Side-chain changes in a nanobody against a HigA antitoxin

The target is a bacterial HigA family addiction module antitoxin.

Target sequence: MKKLMNVHPGEILSDVIEELGISTYRLAKETHIPASNLYDIIAGKRGITADISVRLGRFFEQSDQFWLNIQNSYEFRK

Starting binder, numbered sequentially along the chain: QVQLVESGGGPVEAGGSLRLSCAASGRTSGIVMFAWFRQAPGKEREFLSVLTWRSGRTSIADSVKGRFTMSRDPAKITVYLQMNGLKPEDTAVYYCAALSGIRDAGGEFLRAYDDWGQGTQVTVSS

Folding the sequences together gives this model.
């Protein structure tokens, strides 16, 4: 059982945008985050930086650190 | 648009357990994600956990990992925070939040927004 292991933040982001019905490309355009960065995050190849967290938070009307908190939870599971 | 009501808080002795509930009502069909936060007196609000609604995936903050778990009951549109091994430093007001989407008349995504509950107090005595 791996119940204590967090998923990569990109899996959370992918679930959210899929349920909202928006494409990764549209998210990139609306947040001004490069699409390649978002695709890499969703694929688990790139982490969420503080800057990306701020941009995502503004789009979702959440705090600036919401996505960074999810990222930090993943990094501390070493 | 979405009303969130937290419950299950209260006084508890150190080492004890509580299960918090957050029940959603109103326009709940657009909810995509729930999260738990807490805020202790004089401190900034602290992220605890997140759950994506359709998949049930969760992420738990490292500070409470191994003690707290998040779960859901889809039939009741309710999420839970199971808190074990409680310590005096867990004393705080615990908040539930939900992220939702709104669609336009054509069914296209229009915007996201969040709603917050009023909080439930947890007080852990030593």
């Amino acid at each position: 059982m791996k119940k204590l292991m967090n998923v990569h933040p990109g899996e959370i982001l992918s679930d959210v945008i899929e349920e909202l019905g928006i494409s990764t490309y549209r998210l990139a355009k609306e947040t001004h985050i490069p699409a390649s960065n978002l695709y890499d995050i969703i694929a688990g190849k790139r982490g969420i930086t503080a800057d990306i967290s701020v941009r995502l938070g503004r789009f979702f009307e959440q705090s600036d650190q919401f996505w960074l908190n999810i990222q930090n939870s993943y990094e501390f599971r070493k | 648009q979405v009303q969130l009501v937290e419950s299950g808080g209260g006084p508890v002795e150190a080492g004890g357990s509580l299960r918090l509930s957050c029940a959603a009502s109103g326009r709940t069909s657009g909810i995509v994600m729930f999260a738990w936060f807490r805020q202790a007196p004089g401190k900034e609000r602290e992220f605890l956990s997140v759950l994506t609604w359709r998949s049930g995936r969760t992420s738990i903050a490292d500070s409470v990992k191994g003690r707290f778990t998040m779960s859901r009951d889809p039939a009741k549109i309710t999420v839970y925070l199971q808190m074990n091994g409680l310590k005096p430093e867990d004393t705080a007001v615990y908040y539930c939040a939900a992220l939702s989407g709104i669609r336009d008349a054509g069914g296209e995504f229009l915007r996201a927004y969040d709603d917050w509950g009023q909080g439930t107090q947890v007080t852990v005595s030593s």

All structures and binding outcomes here are predicted by computation, and none has been measured.

Round 1. What is the expected effect on binding of changing the binder's phenylalanine 109 to proline?

Result: Binding is expected to fall sharply. In CDR3, Phe109 rests against target Leu20, Ile22, Arg26 and Phe59. Proline keeps the backbone hydrogen bond to Arg26 but packs only on Leu20, Gly21 and Ile22, so it is probably too short for this largely hydrophobic patch.

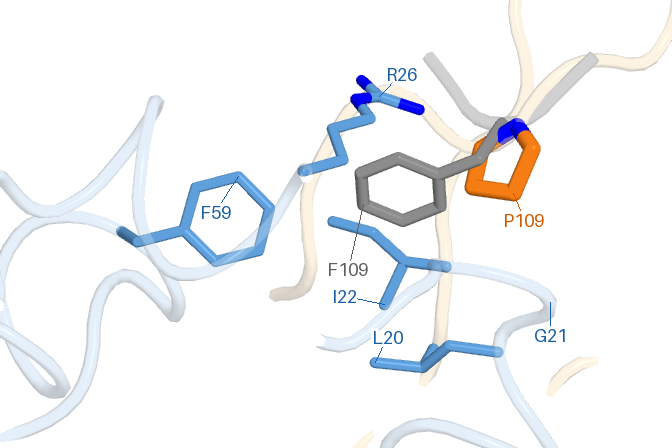
Phenylalanine 109 (old side chain, gray) to proline (new, orange), with target Leu20, Gly21, Ile22, Arg26 and Phe59 in blue. Each close-up shows one of several predicted models, with close polar atoms joined by dashes; the text counts only contacts that most of the models share.

Round 2. Is predicted binding increased, decreased or unchanged by valine 50 to methionine?

Result: Decreased. This CDR2 residue extends its reach from target Ile70 to Ile12 and Phe66 as well, but binder Thr52 and Ile60 lose hydrogen bonds to target Asp15 and Asn6. The longer chain may crowd its neighbours.

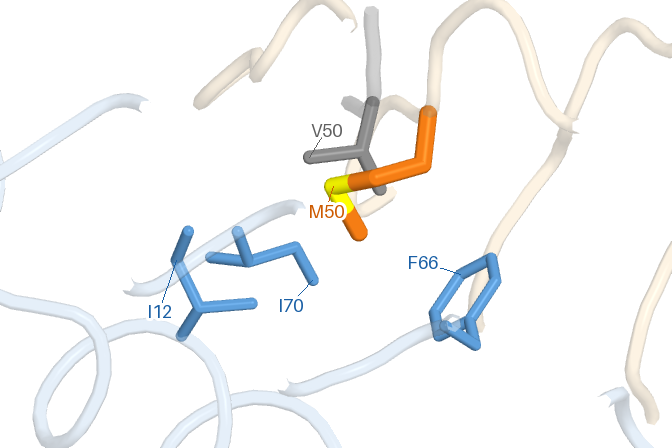
Valine 50 to methionine, with target Ile12, Phe66 and Ile70.

Round 3. Do leucine 99 to alanine and tyrosine 113 to phenylalanine together enhance affinity over the running best?

Result: No, predicted affinity is diminished. In CDR3, Leu99 packs against target Phe60 and Gln62, whereas alanine only grazes Gln62. Residue 113 makes little contact either way. Lost hydrophobic packing is a plausible cause, though the changes are not separated.

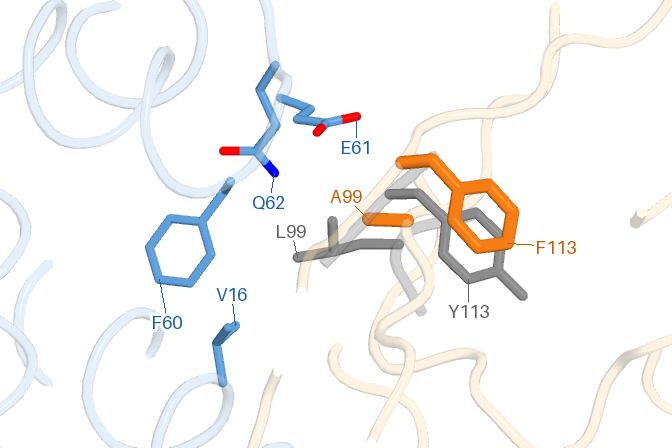
Leucine 99 to alanine and tyrosine 113 to phenylalanine, with target Val16, Phe60, Glu61 and Gln62.

Round 4. How do methionine 33 to leucine and alanine 105 to serine affect the bound state?

Result: It is predicted to be about as stable as before. Leucine in CDR1 keeps methionine's contact with target Phe66 but loses Val16. Residue 105 in CDR3 has no lasting target contact in either form. The starting design remains the running best.

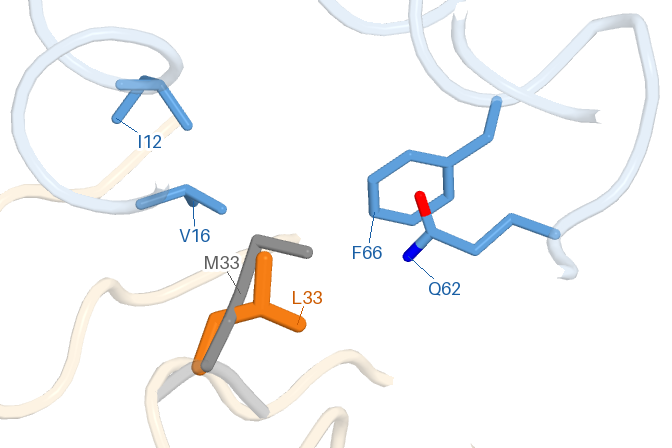
Methionine 33 to leucine, with target Ile12, Val16, Gln62 and Phe66.

Round 5. Would skipping arginine 54 to lysine with glycine 101 to proline mean missing a better binder?

Result: Yes, the pair is predicted to bind better and joins the running best. Lys54 in CDR2 still lies against target Glu19 and adds a backbone hydrogen bond to it. Pro101 packs on target Leu20, which glycine only brushed, and may stiffen CDR3. Either change could be responsible.

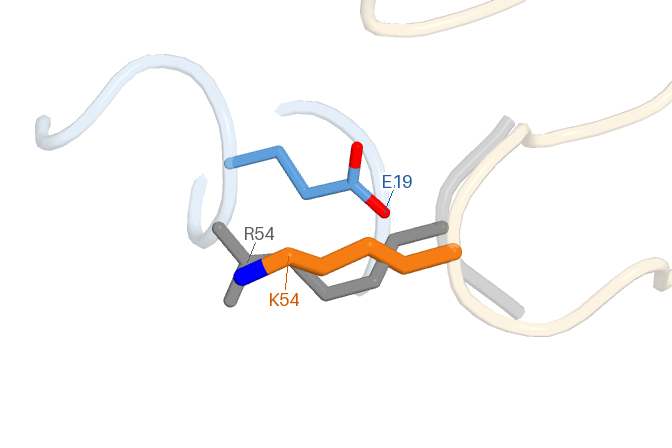
Arginine 54 to lysine, with target Glu19.

Round 6. Does phenylalanine 109 to aspartate do anything to binding?

Result: Yes, it greatly weakens predicted binding. Aspartate loses the packing on target Leu20, Ile22 and Phe59 and the backbone bond to Arg26, and the binder shifts. A charged group probably suits this oily surface poorly, even with an arginine nearby.

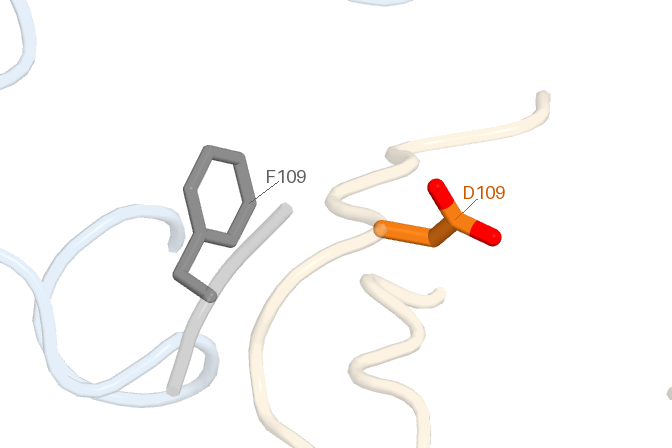
Phenylalanine 109 to aspartate, with the old binder laid onto the new pose and no target residue close enough to draw.

Round 7. What effect is expected from arginine 57 to asparagine with alanine 112 to lysine?

Result: Much weaker binding is expected. Arg57 in CDR2 forms salt bridges with target Glu11 and Asp15, which neutral asparagine reduces to a hydrogen bond with Asp15. In CDR3, Lys112 only skims target Phe60, where alanine sat snugly. Both losses may matter.

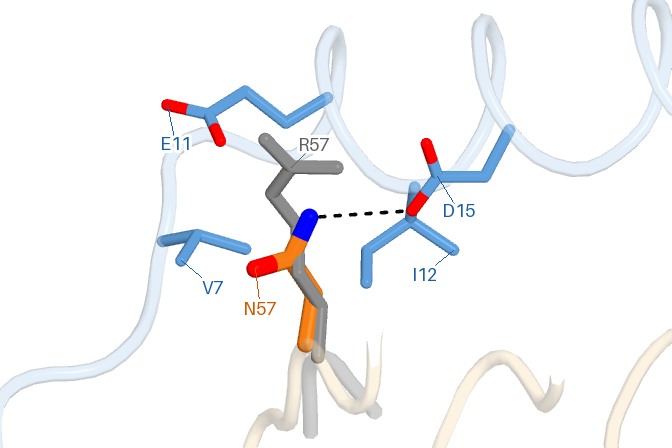
Arginine 57 to asparagine, with target Val7, Glu11, Ile12 and Asp15.

Round 8. Does valine 32 to alanine increase predicted binding, decrease it or leave it unchanged?

Result: It increases it, and Ala32 is carried forward. Both side chains pack on target Val16, Glu19 and Leu20, so the contacts do not explain the gain. A smaller residue may let CDR1 settle more comfortably against this helix.

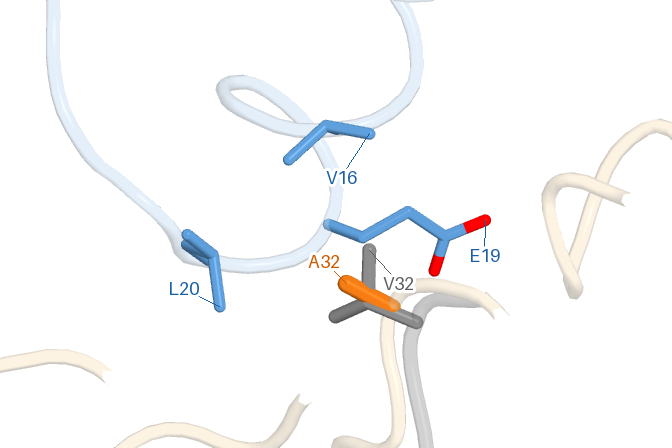
Valine 32 to alanine, with target Val16, Glu19 and Leu20.

Round 9. Does the variant with threonine 58 to aspartate and serine 59 to aspartate show enhanced affinity?

Result: No, predicted affinity is far lower. Both CDR2 residues originally touch the target only lightly. Asp59 gains a salt bridge to target Arg77 and a hydrogen bond to the Val7 backbone, while Asp58 just brushes Val7. However, the binder moves, pulling its Phe47 off target Phe66 and Asn69, and its Val50 off Ile70. The new bonds apparently cannot repay that packing.

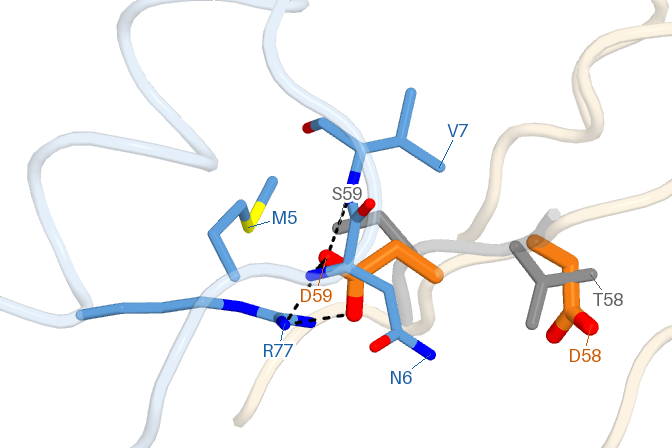
Threonine 58 and serine 59 to aspartate, with the old binder laid onto the new pose beside target Met5, Asn6, Val7 and Arg77.

Round 10. What do methionine 33 to histidine and tryptophan 53 to arginine do to the bound state?

Result: It is strongly destabilised in the prediction. His33 lies against target Asp15 instead of Val16 and Phe66, Arg53 in CDR2 loses tryptophan's faint contact with target Glu19, and the binder is displaced. Polar histidine may suit methionine's hydrophobic site badly, though its effect is not isolated.

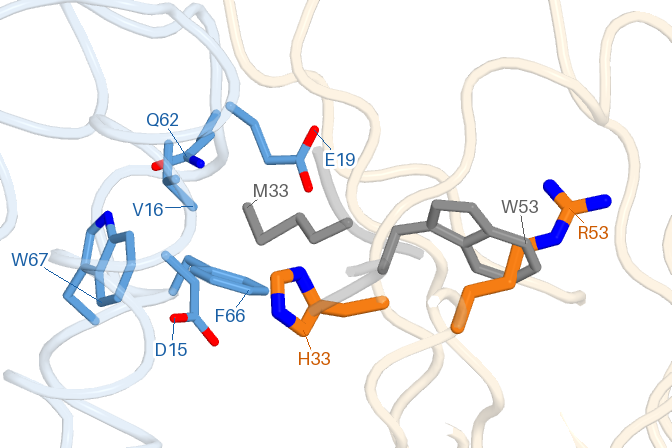
Methionine 33 to histidine and tryptophan 53 to arginine, with target Asp15, Val16, Glu19, Gln62, Phe66 and Trp67.

Round 11. Would dropping alanine 32 to lysine with valine 50 to proline mean overlooking a better binder?

Result: No, predicted binding declines steeply. Lys32 keeps target Glu19 but leaves Val16 and Leu20, Pro50 loses target Ile70, and the binder repositions. A long charged chain may fit poorly at 32, and proline may distort the strand at 50.

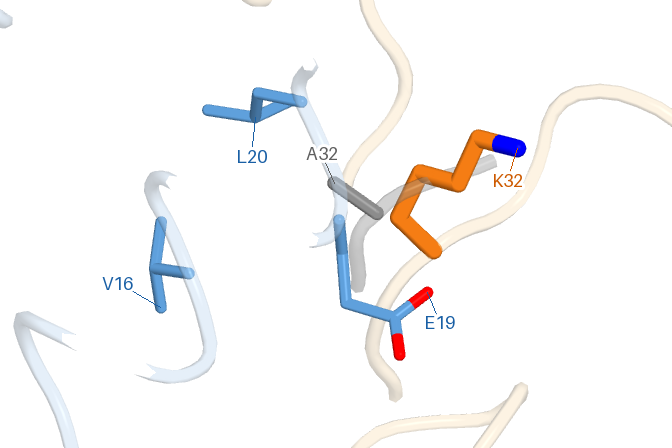
Alanine 32 to lysine, with target Val16, Glu19 and Leu20.

Round 12. Do serine 55 to asparagine, threonine 58 to serine and proline 101 to phenylalanine affect binding?

Result: Yes, they weaken predicted binding severely. Beforehand, Ser55 in CDR2 hydrogen-bonds to target Asp15, Thr58 makes only glancing contacts, and Pro101 rests on target Leu20. The variant's placement is too uncertain to read new contacts or single out a cause.

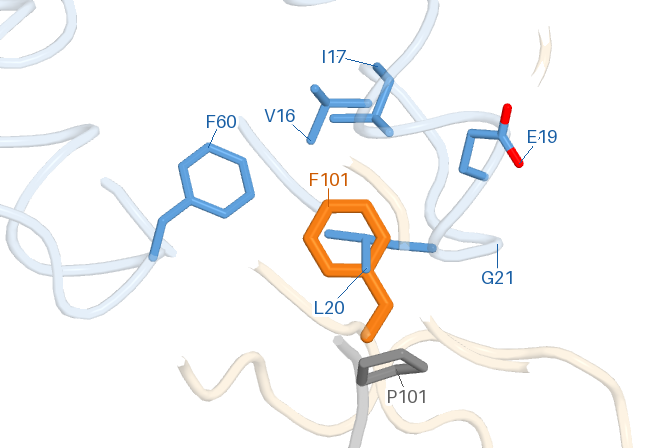
Proline 101 to phenylalanine, with the variant laid onto the earlier pose beside target Val16, Ile17, Glu19, Leu20, Gly21 and Phe60.

Round 13. How is leucine 99 to valine expected to affect binding?

Result: It is expected to reduce it greatly. In the running best, Leu99 lightly touches target Val16, Leu20, Phe60 and Gln62, while valine reaches only Gln62. Together with round 3, this suggests that leucine's length fills a hydrophobic space that shorter chains leave open.

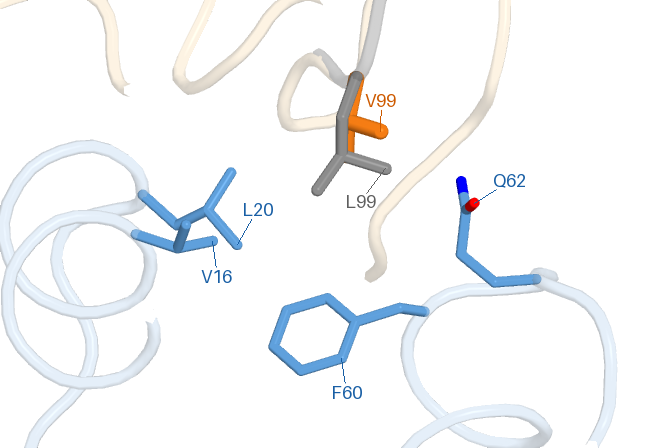
Leucine 99 to valine, with target Val16, Leu20, Phe60 and Gln62.

Round 14. Is predicted binding raised, lowered or unchanged by arginine 57 to threonine with serine 59 to arginine?

Result: Lowered, by a wide margin. Thr57 loses contact, and Arg59 takes over the salt bridges to target Glu11 and Asp15. The binder shifts, however, giving up the packing of its Phe47 on target Phe66 and its Val50 on Ile70. Where the charge is anchored seems to matter.

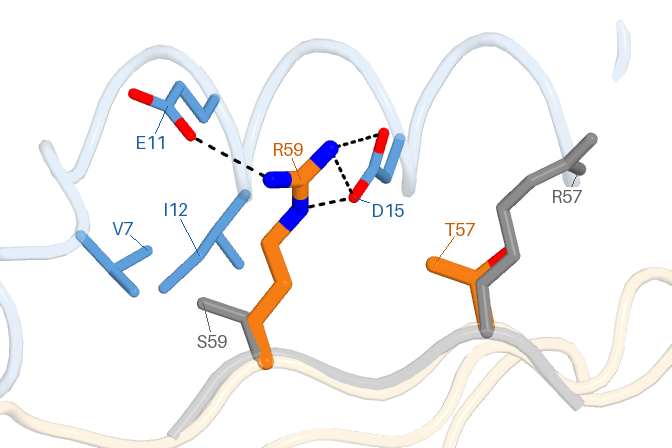
Arginine 57 to threonine and serine 59 to arginine, with the old binder laid onto the new pose beside target Val7, Glu11, Ile12 and Asp15.

Round 15. Does methionine 33 to leucine, on its own, improve affinity over the running best?

Result: No, predicted affinity is much diminished. Leucine still touches target Val16 and Phe66, although binder Arg111 loses a salt bridge to target Glu61. The local contacts do not explain the drop. This change was tolerated alongside Ser105 in round 4, so its effect may depend on the surrounding sequence.

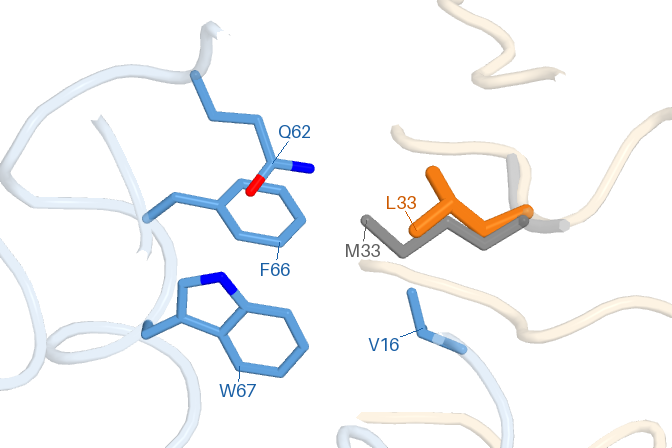
Methionine 33 to leucine, with target Val16, Gln62, Phe66 and Trp67.

Round 16. How does the bound state respond to arginine 57 to tyrosine with alanine 112 to glycine?

Result: It is predicted to be far less stable. Tyr57 lies against target Val7, Glu11 and Asp15 but cannot form salt bridges, and Gly112 lacks the methyl group that met target Phe60. Binder Lys54 also lets go of target Glu19. Lost charge and lost packing could both contribute.

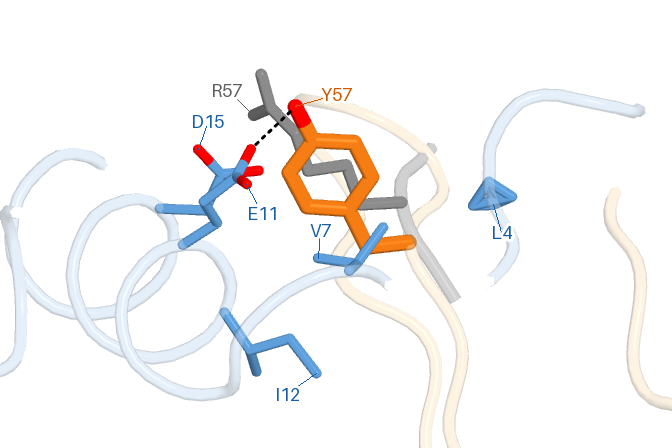
Arginine 57 to tyrosine, with target Leu4, Val7, Glu11, Ile12 and Asp15.

Round 17. Would leaving out alanine 32 to tyrosine with serine 55 to leucine mean missing a better binder?

Result: No, predicted binding falls heavily. Tyr32 touches the same target residues as alanine, while Leu55 meets target Asp15 without serine's hydrogen bond. Framework Phe37 and Phe47 of the binder both lose target Phe66. The added bulk may pry that part of the interface apart.

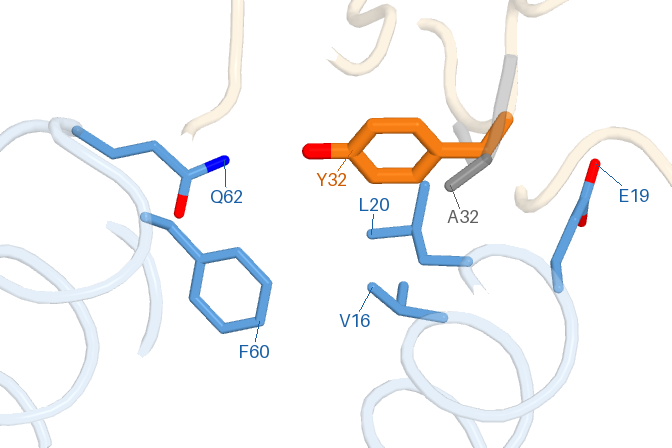
Alanine 32 to tyrosine, with target Val16, Glu19, Leu20, Phe60 and Gln62.

Round 18. Do phenylalanine 109 to leucine, tyrosine 113 to glutamine and aspartate 114 to glutamine alter binding?

Result: Yes, they strengthen predicted binding, and all three are kept. Leu109 gives up target Phe59 but retains Leu20, Ile22 and the backbone bond to Arg26. Gln113, like tyrosine, only brushes target Glu61. Gln114, also in CDR3, packs against and hydrogen-bonds to target Gln62, which aspartate scarcely reached. Removing a negative charge near Glu61 may also help, but no one change can be credited.

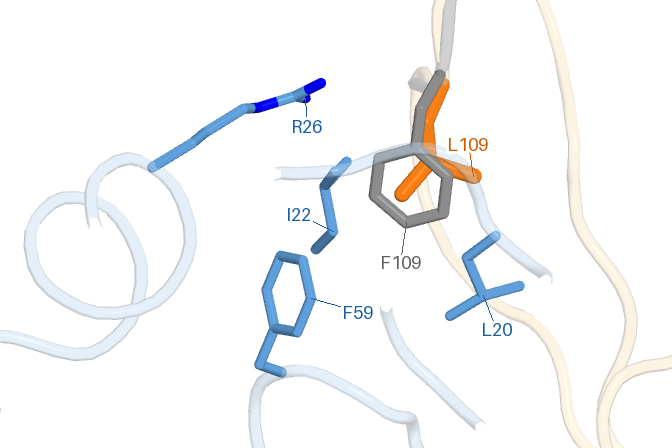
Phenylalanine 109 to leucine, with target Leu20, Ile22, Arg26 and Phe59.

The overall best design carries Ala32, Lys54, Pro101, Leu109, Gln113 and Gln114. It is predicted to bind far better than the start, with a confidently modelled interface.

Final binder: QVQLVESGGGPVEAGGSLRLSCAASGRTSGIAMFAWFRQAPGKEREFLSVLTWKSGRTSIADSVKGRFTMSRDPAKITVYLQMNGLKPEDTAVYYCAALSPIRDAGGELLRAQQDWGQGTQVTVSS

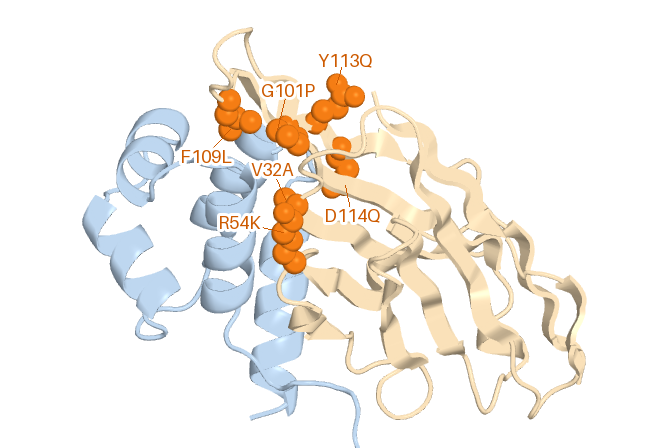
The whole final complex, with the target pale blue, the binder pale orange and side chains that differ from the start as orange spheres.

The predictions favor closely fitted nonpolar side chains over the target's hydrophobic surface. Against target Val16 and Leu20, that means a small alanine at binder position 32, with Pro101 also resting on Leu20. Target Phe66 and Ile70 are covered by binder Met33, Ala35, Phe37, Phe47 and Val50, and target Phe60 by binder Leu99 and Ala112. Target Leu20 and Ile22 suit a sizeable hydrophobic residue at 109, either leucine or phenylalanine.

Among polar contacts, the predictions favor binder Arg57 facing target Glu11 and Asp15, with the hydroxyls of binder Thr52 and Ser55 also bonding to Asp15. The best design further pairs binder Arg111 with target Glu61 and binder Gln114 with target Gln62.

They disfavor shortening binder residue 99, placing proline or aspartate at 109, and lengthening 50 to methionine. Variants that enlarge 32 or replace Met33, Ser55 or Arg57 bring no gain, though most carry other changes too. New salt bridges are best avoided when they come at the cost of packing on target Phe66 and Ile70.